# Antibody substitutions against a DUF4325 domain-containing protein

The target is a DUF4325 domain-containing protein from Bacilli.

Target sequence: MVKLYINNITQNAFSNADGDTVRVEIKKVLSAGNKVEVSFNGFTSVNTSFVNSAFIKLLNDYSFDFIKSNLTFTDTTKQINHMINSRFKFEVEKLKMMA

Starting antibody Fv, numbered sequentially along each chain: VH: EVQLVESGGGLVQPGGSLRLSCAASGFTLSNYYMNWVRQAPGKGLEWVGEIMQLDNIVTTHYAESVKGRFTISRDDSKNSLYLQMNSLKTEDTAVYYCAREPFPDDDSPDVFDYEDPWGQGTTVTVSS VL: DIVMTQTPLSLSVTPGQPASISCKSSQSFSSNLFTLYLNWVLQKPGQSPQRLIYEVSNRFSGVPDRFSGSGSGTDFTLKISRVEAEDVGVYYCMQSFIGHTFGQGTKLEIK

Structure prediction before any mutation:
Amino acid sequence: MVKLYINNITQNAFSNADGDTVRVEIKKVLSAGNKVEVSFNGFTSVNTSFVNSAFIKLLNDYSFDFIKSNLTFTDTTKQINHMINSRFKFEVEKLKMMA
Amino acid sequence: EVQLVESGGGLVQPGGSLRLSCAASGFTLSNYYMNWVRQAPGKGLEWVGEIMQLDNIVTTHYAESVKGRFTISRDDSKNSLYLQMNSLKTEDTAVYYCAREPFPDDDSPDVFDYEDPWGQGTTVTVSS
Amino acid sequence: DIVMTQTPLSLSVTPGQPASISCKSSQSFSSNLFTLYLNWVLQKPGQSPQRLIYEVSNRFSGVPDRFSGSGSGTDFTLKISRVEAEDVGVYYCMQSFIGHTFGQGTKLEIK
């Protein structure tokens, strides 16, 4: 289990670029065969651009089953939990509908 | 005040059709994921389906028991949700509720004083 | 498909005594990404359903603090520290990730 602190990776959690940077660090941990815990310490909110780029785009490289077993979020707020959960719910249901 | 009001229930023969309506007030319906849930007489709650929109993509998802027969839609100009029910069976007899997910699907960082609105229900009876 | 299994299906409680309802999911939520979709719903006699708990343990506004939710993995629990007459009804656990799946319901009665 490797813990990543977003506030050590990027100053903000709003842009696609912020998200892309976080995703690269997550992929380094996952490709080394480790589970990852992502800490939101220092952040009270995120938006759709960040969540899509940081986390949803992992679905391009990993199955959802793999993500749910290997990725954990900590130090979140209700807003952060909601944004992550609703985006994954939408994408997984969209993929199921297409299958 | 946040409110959902269902209508359009009634008596219908097997094989028939009904269209249920859910009028929303106090919030913009297209900003939330919306659900239909039903309850057969003396039975528990059963999810029927949902409609979701994000990034201008609209998707629907249905329980296997109604897939292919029921269609969820909405009319944003009337702030209303619909359930079109075709090829009705006796096992579709139930009270039908519309329900909103408590969380909006927008980018607002607003404080979340979440309400959990459900309608009062509308009764559908499928009987010969 | 995710199946939610509740125990007990019926519960008769003396006012002021605690109550506990168990919910098991057919799929394991091995990270907290999915435990955040676990809800508890109450339907009082003659009323529409109302959600009590979201994200395993968070109470909706207006829900008394005698209600608490907990759990992880496949095992979740709703506790009522001191049952009151207004608590009668049917309690459902519900997953809200892939569609919605309700448990069978637990009918709570006052003894």

All structures and substitution effects here come from computational prediction, not measurement.

## Heavy Tyr33Ser, heavy Ile57Gly and light Ile98Leu

Heavy Tyr33 hydrogen-bonds to the target's Ser86 backbone and touches its Lys89, while heavy Ile57 meets target Phe90 and light Ile98 meets target Lys96. Predicted binding is reduced, so the starting sequence remains the working design. The mutant cannot be placed reliably; shrinking two contacting side chains may remove useful surface.

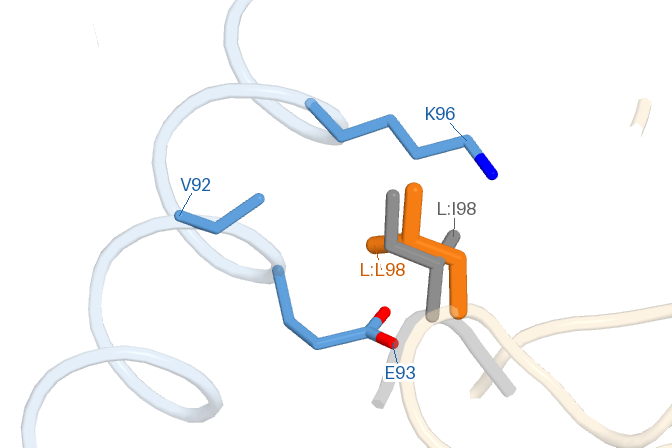
Light Ile98Leu, old side chain gray and new orange, with target Val92, Glu93 and Lys96 in blue. Here and below, any dashes link polar atoms that lie close in one sampled model; the text follows the consensus of the predictions, so the two can differ.

## Heavy Asp55Leu and light Ser96Asn

Heavy Asp55 forms a salt bridge with target Arg87, and the light Ser96 backbone hydrogen-bonds to target Lys89. The modelled interaction gets weaker, and both substitutions are dropped. The pose is uncertain, though leucine's inability to pair with arginine may contribute.

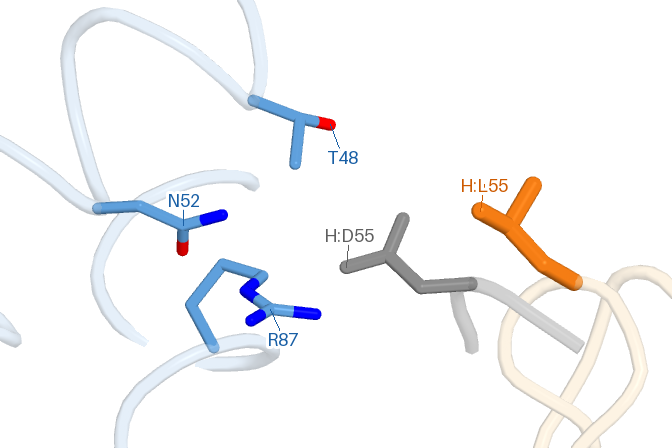
Heavy Asp55Leu, overlaid on the earlier pose, near target Thr48, Asn52 and Arg87.

## Heavy Leu54Gln

Heavy Leu54 rests against target Arg87 and Phe90. Predicted binding is essentially unchanged, and leucine stays. Glutamine retains only the Phe90 contact, but heavy Tyr33 gains a hydrogen bond to target Glu93, perhaps compensating.

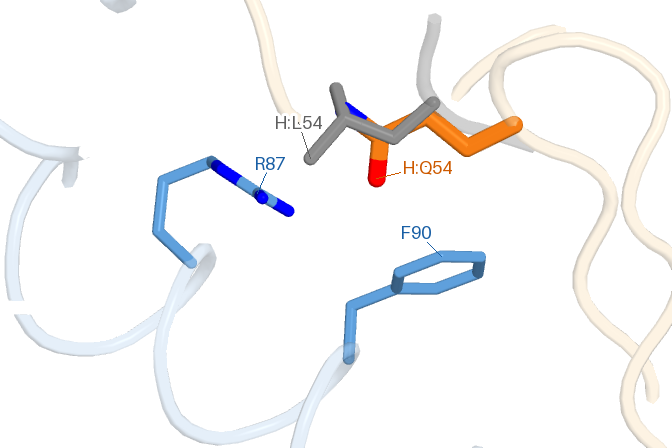
Heavy Leu54Gln beside target Arg87 and Phe90.

## Light Ser31Ala

Light Ser31 hydrogen-bonds to the target backbone at Lys68 and Leu71. The modelled interaction holds about level, and serine remains. Alanine has no hydroxyl and makes no lasting contact, suggesting that these bonds contribute little overall.

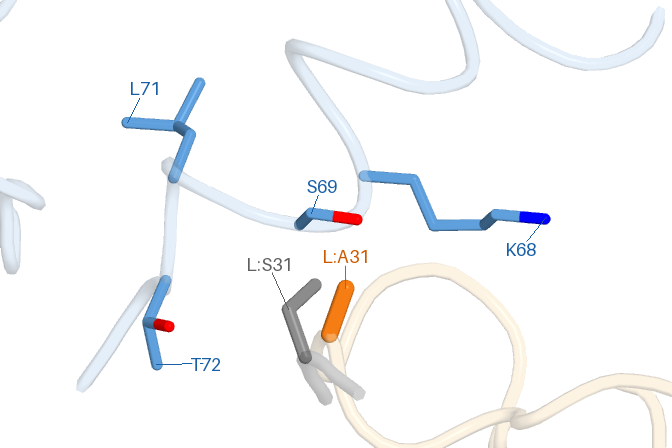
Light Ser31Ala near target Lys68, Ser69, Leu71 and Thr72.

## Heavy Met52Tyr, heavy Asp55Asn and light Phe97Tyr

Heavy Met52 touches target Lys89, Phe90 and Glu93; heavy Asp55 pairs with target Arg87; light Phe97 nestles among target Phe64, Phe88, Lys89 and Val92. This mutant is a far poorer predicted binder and is discarded. No reliable pose emerges, leaving added bulk, lost charge and a hydroxyl in nonpolar surroundings as possible causes.

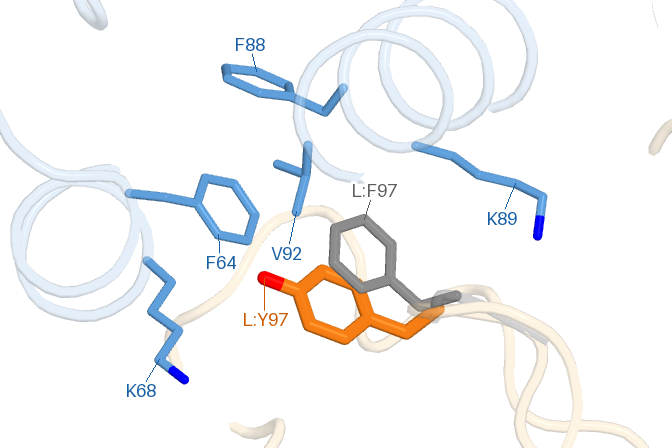
Light Phe97Tyr, overlaid on the earlier pose, among target Phe64, Phe88, Lys89 and Val92.

## Heavy Leu29Ile, heavy Pro109Glu and light Ser31Gly

Heavy Leu29 has no consistent target contact, heavy Pro109 grazes target Ser45 and Gln79, and light Ser31 bonds to the target backbone. Predicted binding hardly moves, and none is adopted. The replacements make marginal contacts at most, again suggesting that the serine hydroxyl is dispensable.

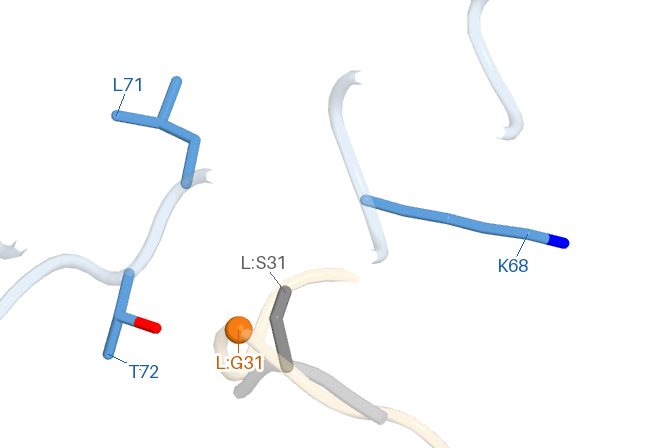
Light Ser31Gly near target Lys68, Leu71 and Thr72.

## Heavy Tyr33Trp, light Leu33Ile and light Tyr37Trp

Both tyrosines touch target Lys89 and hydrogen-bond to the nearby helix backbone, while light Leu33 contacts target Phe64, Phe73 and Phe88. The modelled interaction gets stronger, and this mutant becomes the working design.

Heavy Trp33 covers target Ser86, Lys89 and Phe90, light Ile33 meets target Phe73, Asn81 and Ile84, and light Trp37 lies against target Asn85. A better fit along the helix may outweigh the lost hydroxyl bonds, though no single substitution can take the credit.

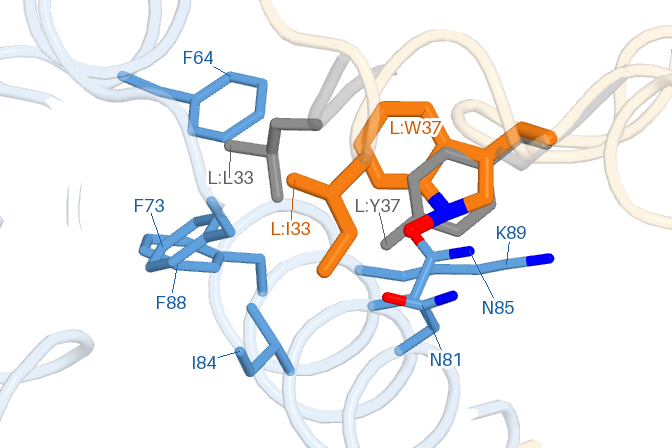
Light Leu33Ile and Tyr37Trp with target Phe73, Asn81, Ile84, Asn85 and Lys89.

## Heavy Phe103Leu

Heavy Phe103, in CDR-H3, leans on target His82. The mutant is a comparable predicted binder, and phenylalanine stays. Leucine only brushes the histidine, so this ring contact appears to matter little.

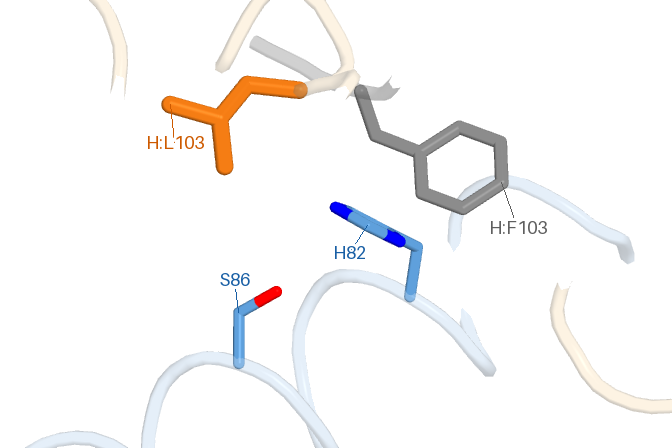
Heavy Phe103Leu beside target His82 and Ser86.

## Heavy Met52Trp, heavy Leu54Phe and light Asn32Thr

Heavy Met52 and Leu54 both contact target Phe90, and light Asn32 hydrogen-bonds to the target's Phe73 backbone. Predicted binding is reduced, so the working design stands. Both new rings reach Phe90, but heavy Trp52 lacks methionine's contact with target Lys89, and light Thr32 loses the hydrogen bond. Either loss, or crowding in CDR-H2, could be responsible.

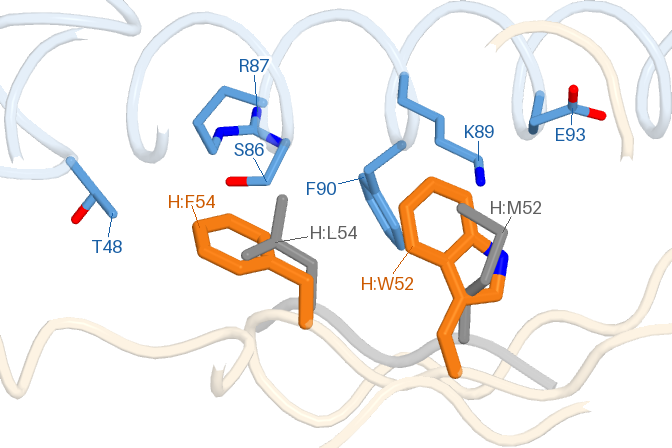
Heavy Met52Trp and Leu54Phe with target Thr48, Arg87, Lys89, Phe90 and Glu93.

## Heavy Pro104Tyr and light Phe34Trp

Heavy Pro104 now has no stable target contact, whereas light Phe34 sits against target Phe64, Lys68 and Phe88. Predicted binding is improved, and both substitutions join the working design.

Heavy Tyr104 touches target His82, and its backbone hydrogen-bonds to target Ser86. Light Trp34 keeps the same partners with a larger ring. Elsewhere, heavy Asp106 engages target Asn47 and Thr48, and heavy Asp55 regains its salt bridge. A better seated CDR-H3, broader aromatic packing or both may explain the gain.

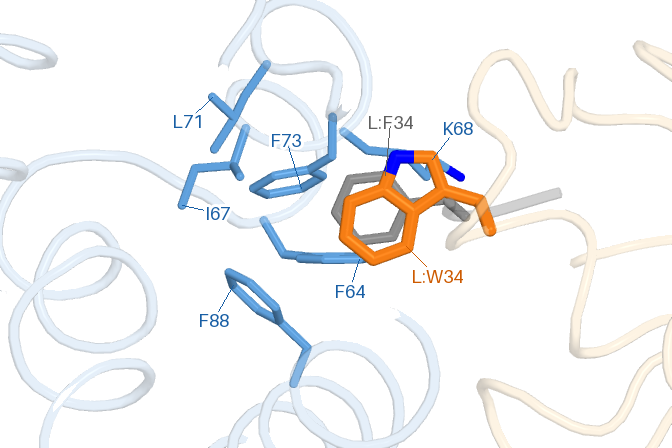
Light Phe34Trp among target Phe64, Lys68, Phe73 and Phe88.

## Light Ile98Ala

Light Ile98, in CDR-L3, lies against target Val92 and Lys96. With alanine the modelled interaction gets weaker, so isoleucine is retained. The lone methyl group loses both contacts and merely skims target Glu93. This patch probably needs a longer nonpolar side chain to reach it.

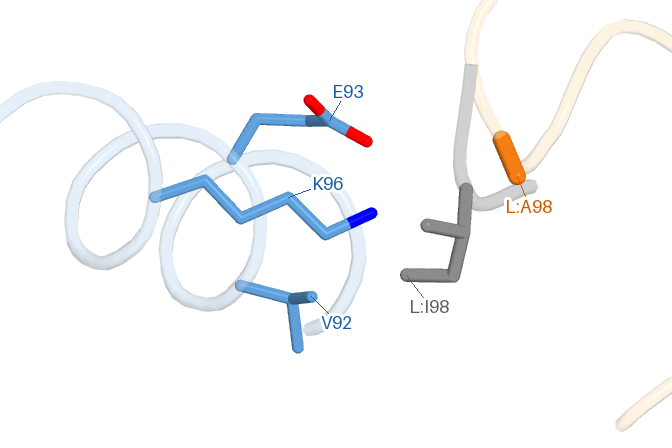
Light Ile98Ala near target Val92, Glu93 and Lys96.

## Heavy Met52Lys, heavy Leu54Met and light Asn58Asp

Heavy Met52 touches target Phe90 and Glu93, heavy Leu54 touches target Arg87 and Phe90, and light Asn58 has no regular partner. The mutant is a poorer predicted binder and is set aside. Light Asp58 pairs with target Lys78, and heavy Met54 adds target Ser86. However, heavy Lys52 approaches target Lys89, whose salt bridge with heavy Glu50 disappears. Repulsion between the lysines plausibly outweighs the gains.

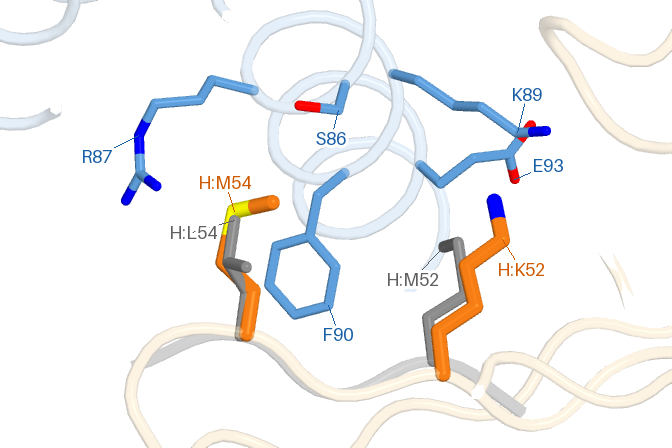
Heavy Met52Lys and Leu54Met with target Ser86, Arg87, Lys89, Phe90 and Glu93.

## Heavy Glu50Arg, light Ile98Trp and light Gly99Ala

Heavy Glu50 pairs with target Lys89 but sits near target Glu93, to which the light Gly99 backbone bonds. Light Ile98 contacts target Val92 and Lys96. Predicted binding is about the same, and nothing is carried forward. Arginine attracts Glu93 and faces Lys89, apparently exchanging one electrostatic compromise for another. Tryptophan preserves isoleucine's contacts, while alanine loses the backbone bond.

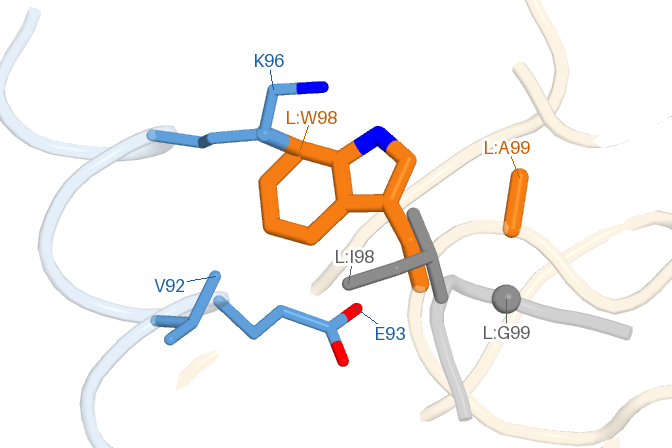
Light Ile98Trp and Gly99Ala near target Val92, Glu93 and Lys96.

## Heavy Met52Lys, Leu54Met and Tyr104Lys

Heavy Met52 and Leu54 adjoin target Phe90, and heavy Tyr104 engages target His82 and Ser86. The modelled interaction weakens, leaving the working design as it is. Heavy Met54 again adds target Ser86, and heavy Lys52 pairs with target Glu93 but still neighbours target Lys89. Heavy Lys104 loses both of tyrosine's contacts. Repulsion and lost packing may each contribute.

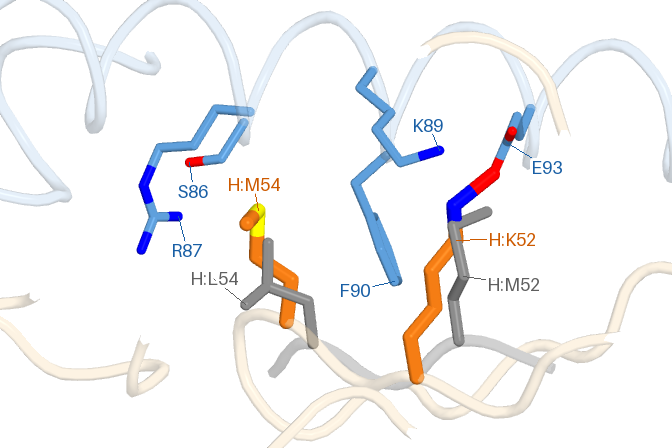
Heavy Met52Lys and Leu54Met beside target Ser86, Arg87, Lys89, Phe90 and Glu93.

## Light Leu38Ile

Light Leu38, in CDR-L1, makes no persistent contact with the target. The mutant is a better predicted binder and becomes the working design. Isoleucine makes no such contact either, although heavy Thr59 now reaches target Lys94. The contacts do not clearly explain the gain; an indirect effect on loop shape is possible.

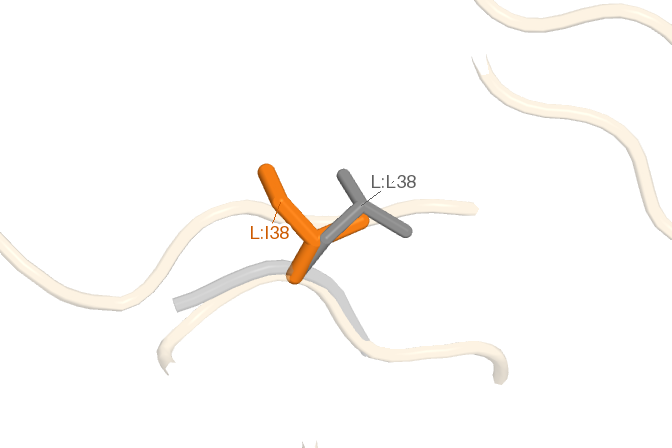
Light Leu38Ile, with no target residue close enough to draw.

## Light Leu36Ile

Light Leu36 rests on target Asn81 and Asn85. Predicted binding is sharply reduced, and leucine stays. Isoleucine touches the same residues, while heavy-chain contacts rearrange around target Glu93 and Lys94. Nothing there readily accounts for so large a loss, but branching next to the backbone may suit this position poorly.

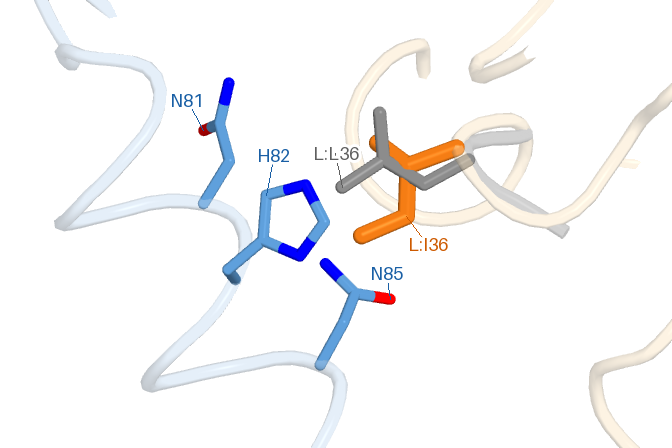
Light Leu36Ile beside target Asn81, His82 and Asn85.

## Heavy Tyr104Lys and light Leu36Val

Heavy Tyr104 engages target His82 and Ser86, and light Leu36 spans target Asn81 and Asn85. The modelled interaction gets much weaker, and neither substitution is kept. Lysine finds no stable partner, and valine retains only Asn85. Valine branches like isoleucine, consistent with a shape requirement, though the lost tyrosine may also matter.

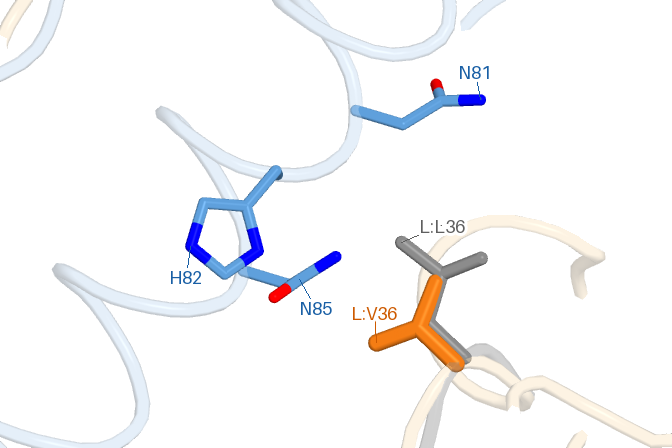
Light Leu36Val beside target Asn81, His82 and Asn85.

## Heavy Trp33Phe, Tyr104Lys and Asp105Ser

Heavy Trp33 covers target Lys89, Phe90 and Glu93; heavy Tyr104 meets target His82 and Ser86; heavy Asp105 grazes target Thr48, Met83 and Arg87. The mutant is a much poorer predicted binder and is dropped. Phenylalanine misses Glu93, lysine offers only a backbone bond to His82, and serine just brushes Ser86. Reduced aromatic coverage is a plausible cause, but the effects cannot be separated.

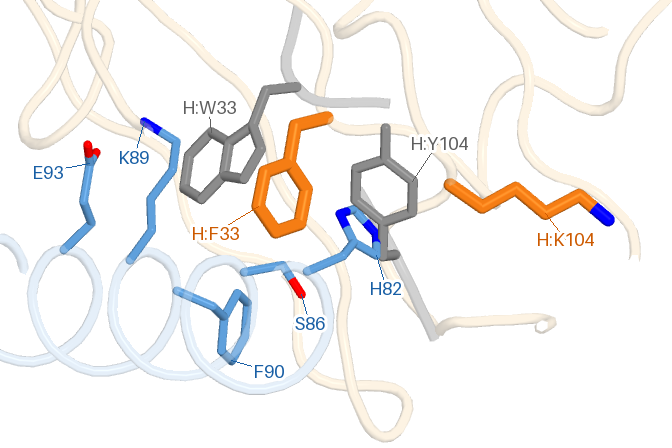
Heavy Trp33Phe and Tyr104Lys with target His82, Ser86, Lys89, Phe90 and Glu93.

## What the predictions favor

The best design combines heavy Tyr33Trp and Pro104Tyr with light Leu33Ile, Phe34Trp, Tyr37Trp and Leu38Ile. It is a far better predicted binder than the start, with a confidently modelled interface.

Final sequence: VH: EVQLVESGGGLVQPGGSLRLSCAASGFTLSNYWMNWVRQAPGKGLEWVGEIMQLDNIVTTHYAESVKGRFTISRDDSKNSLYLQMNSLKTEDTAVYYCAREPFYDDDSPDVFDYEDPWGQGTTVTVSS VL: DIVMTQTPLSLSVTPGQPASISCKSSQSFSSNIWTLWINWVLQKPGQSPQRLIYEVSNRFSGVPDRFSGSGSGTDFTLKISRVEAEDVGVYYCMQSFIGHTFGQGTKLEIK

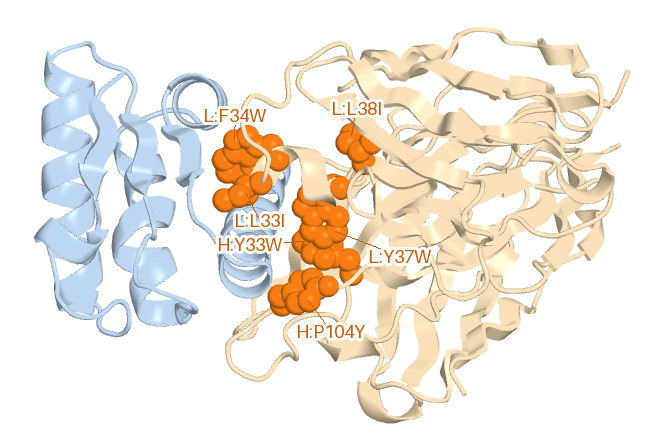
The final complex, target pale blue and binder pale orange, with substituted side chains as orange spheres.

The predictions favor aromatic and aliphatic coverage of the target helix from Asn81 to Lys96. Heavy Trp33, Met52, Ile57 and Thr59 surround target Phe90, heavy Tyr104 covers target His82, and light Ile33, Leu36 and Trp37 gather around target Asn85. Light Trp34 and Phe97 supply rings for target Phe64 and Phe88.

Shape appears to matter alongside size: the models prefer leucine at light 36, isoleucine at light 38 and a substantial nonpolar side chain at light 98. Light 31 tolerates alanine or glycine, heavy 54 glutamine, and heavy 103 leucine.

The clearest things to avoid are isoleucine at light 36 and alanine at light 98. The predictions also disfavor valine at light 36, lysine or large rings at heavy 52, and lysine at heavy 104, though these appear only in combined mutants.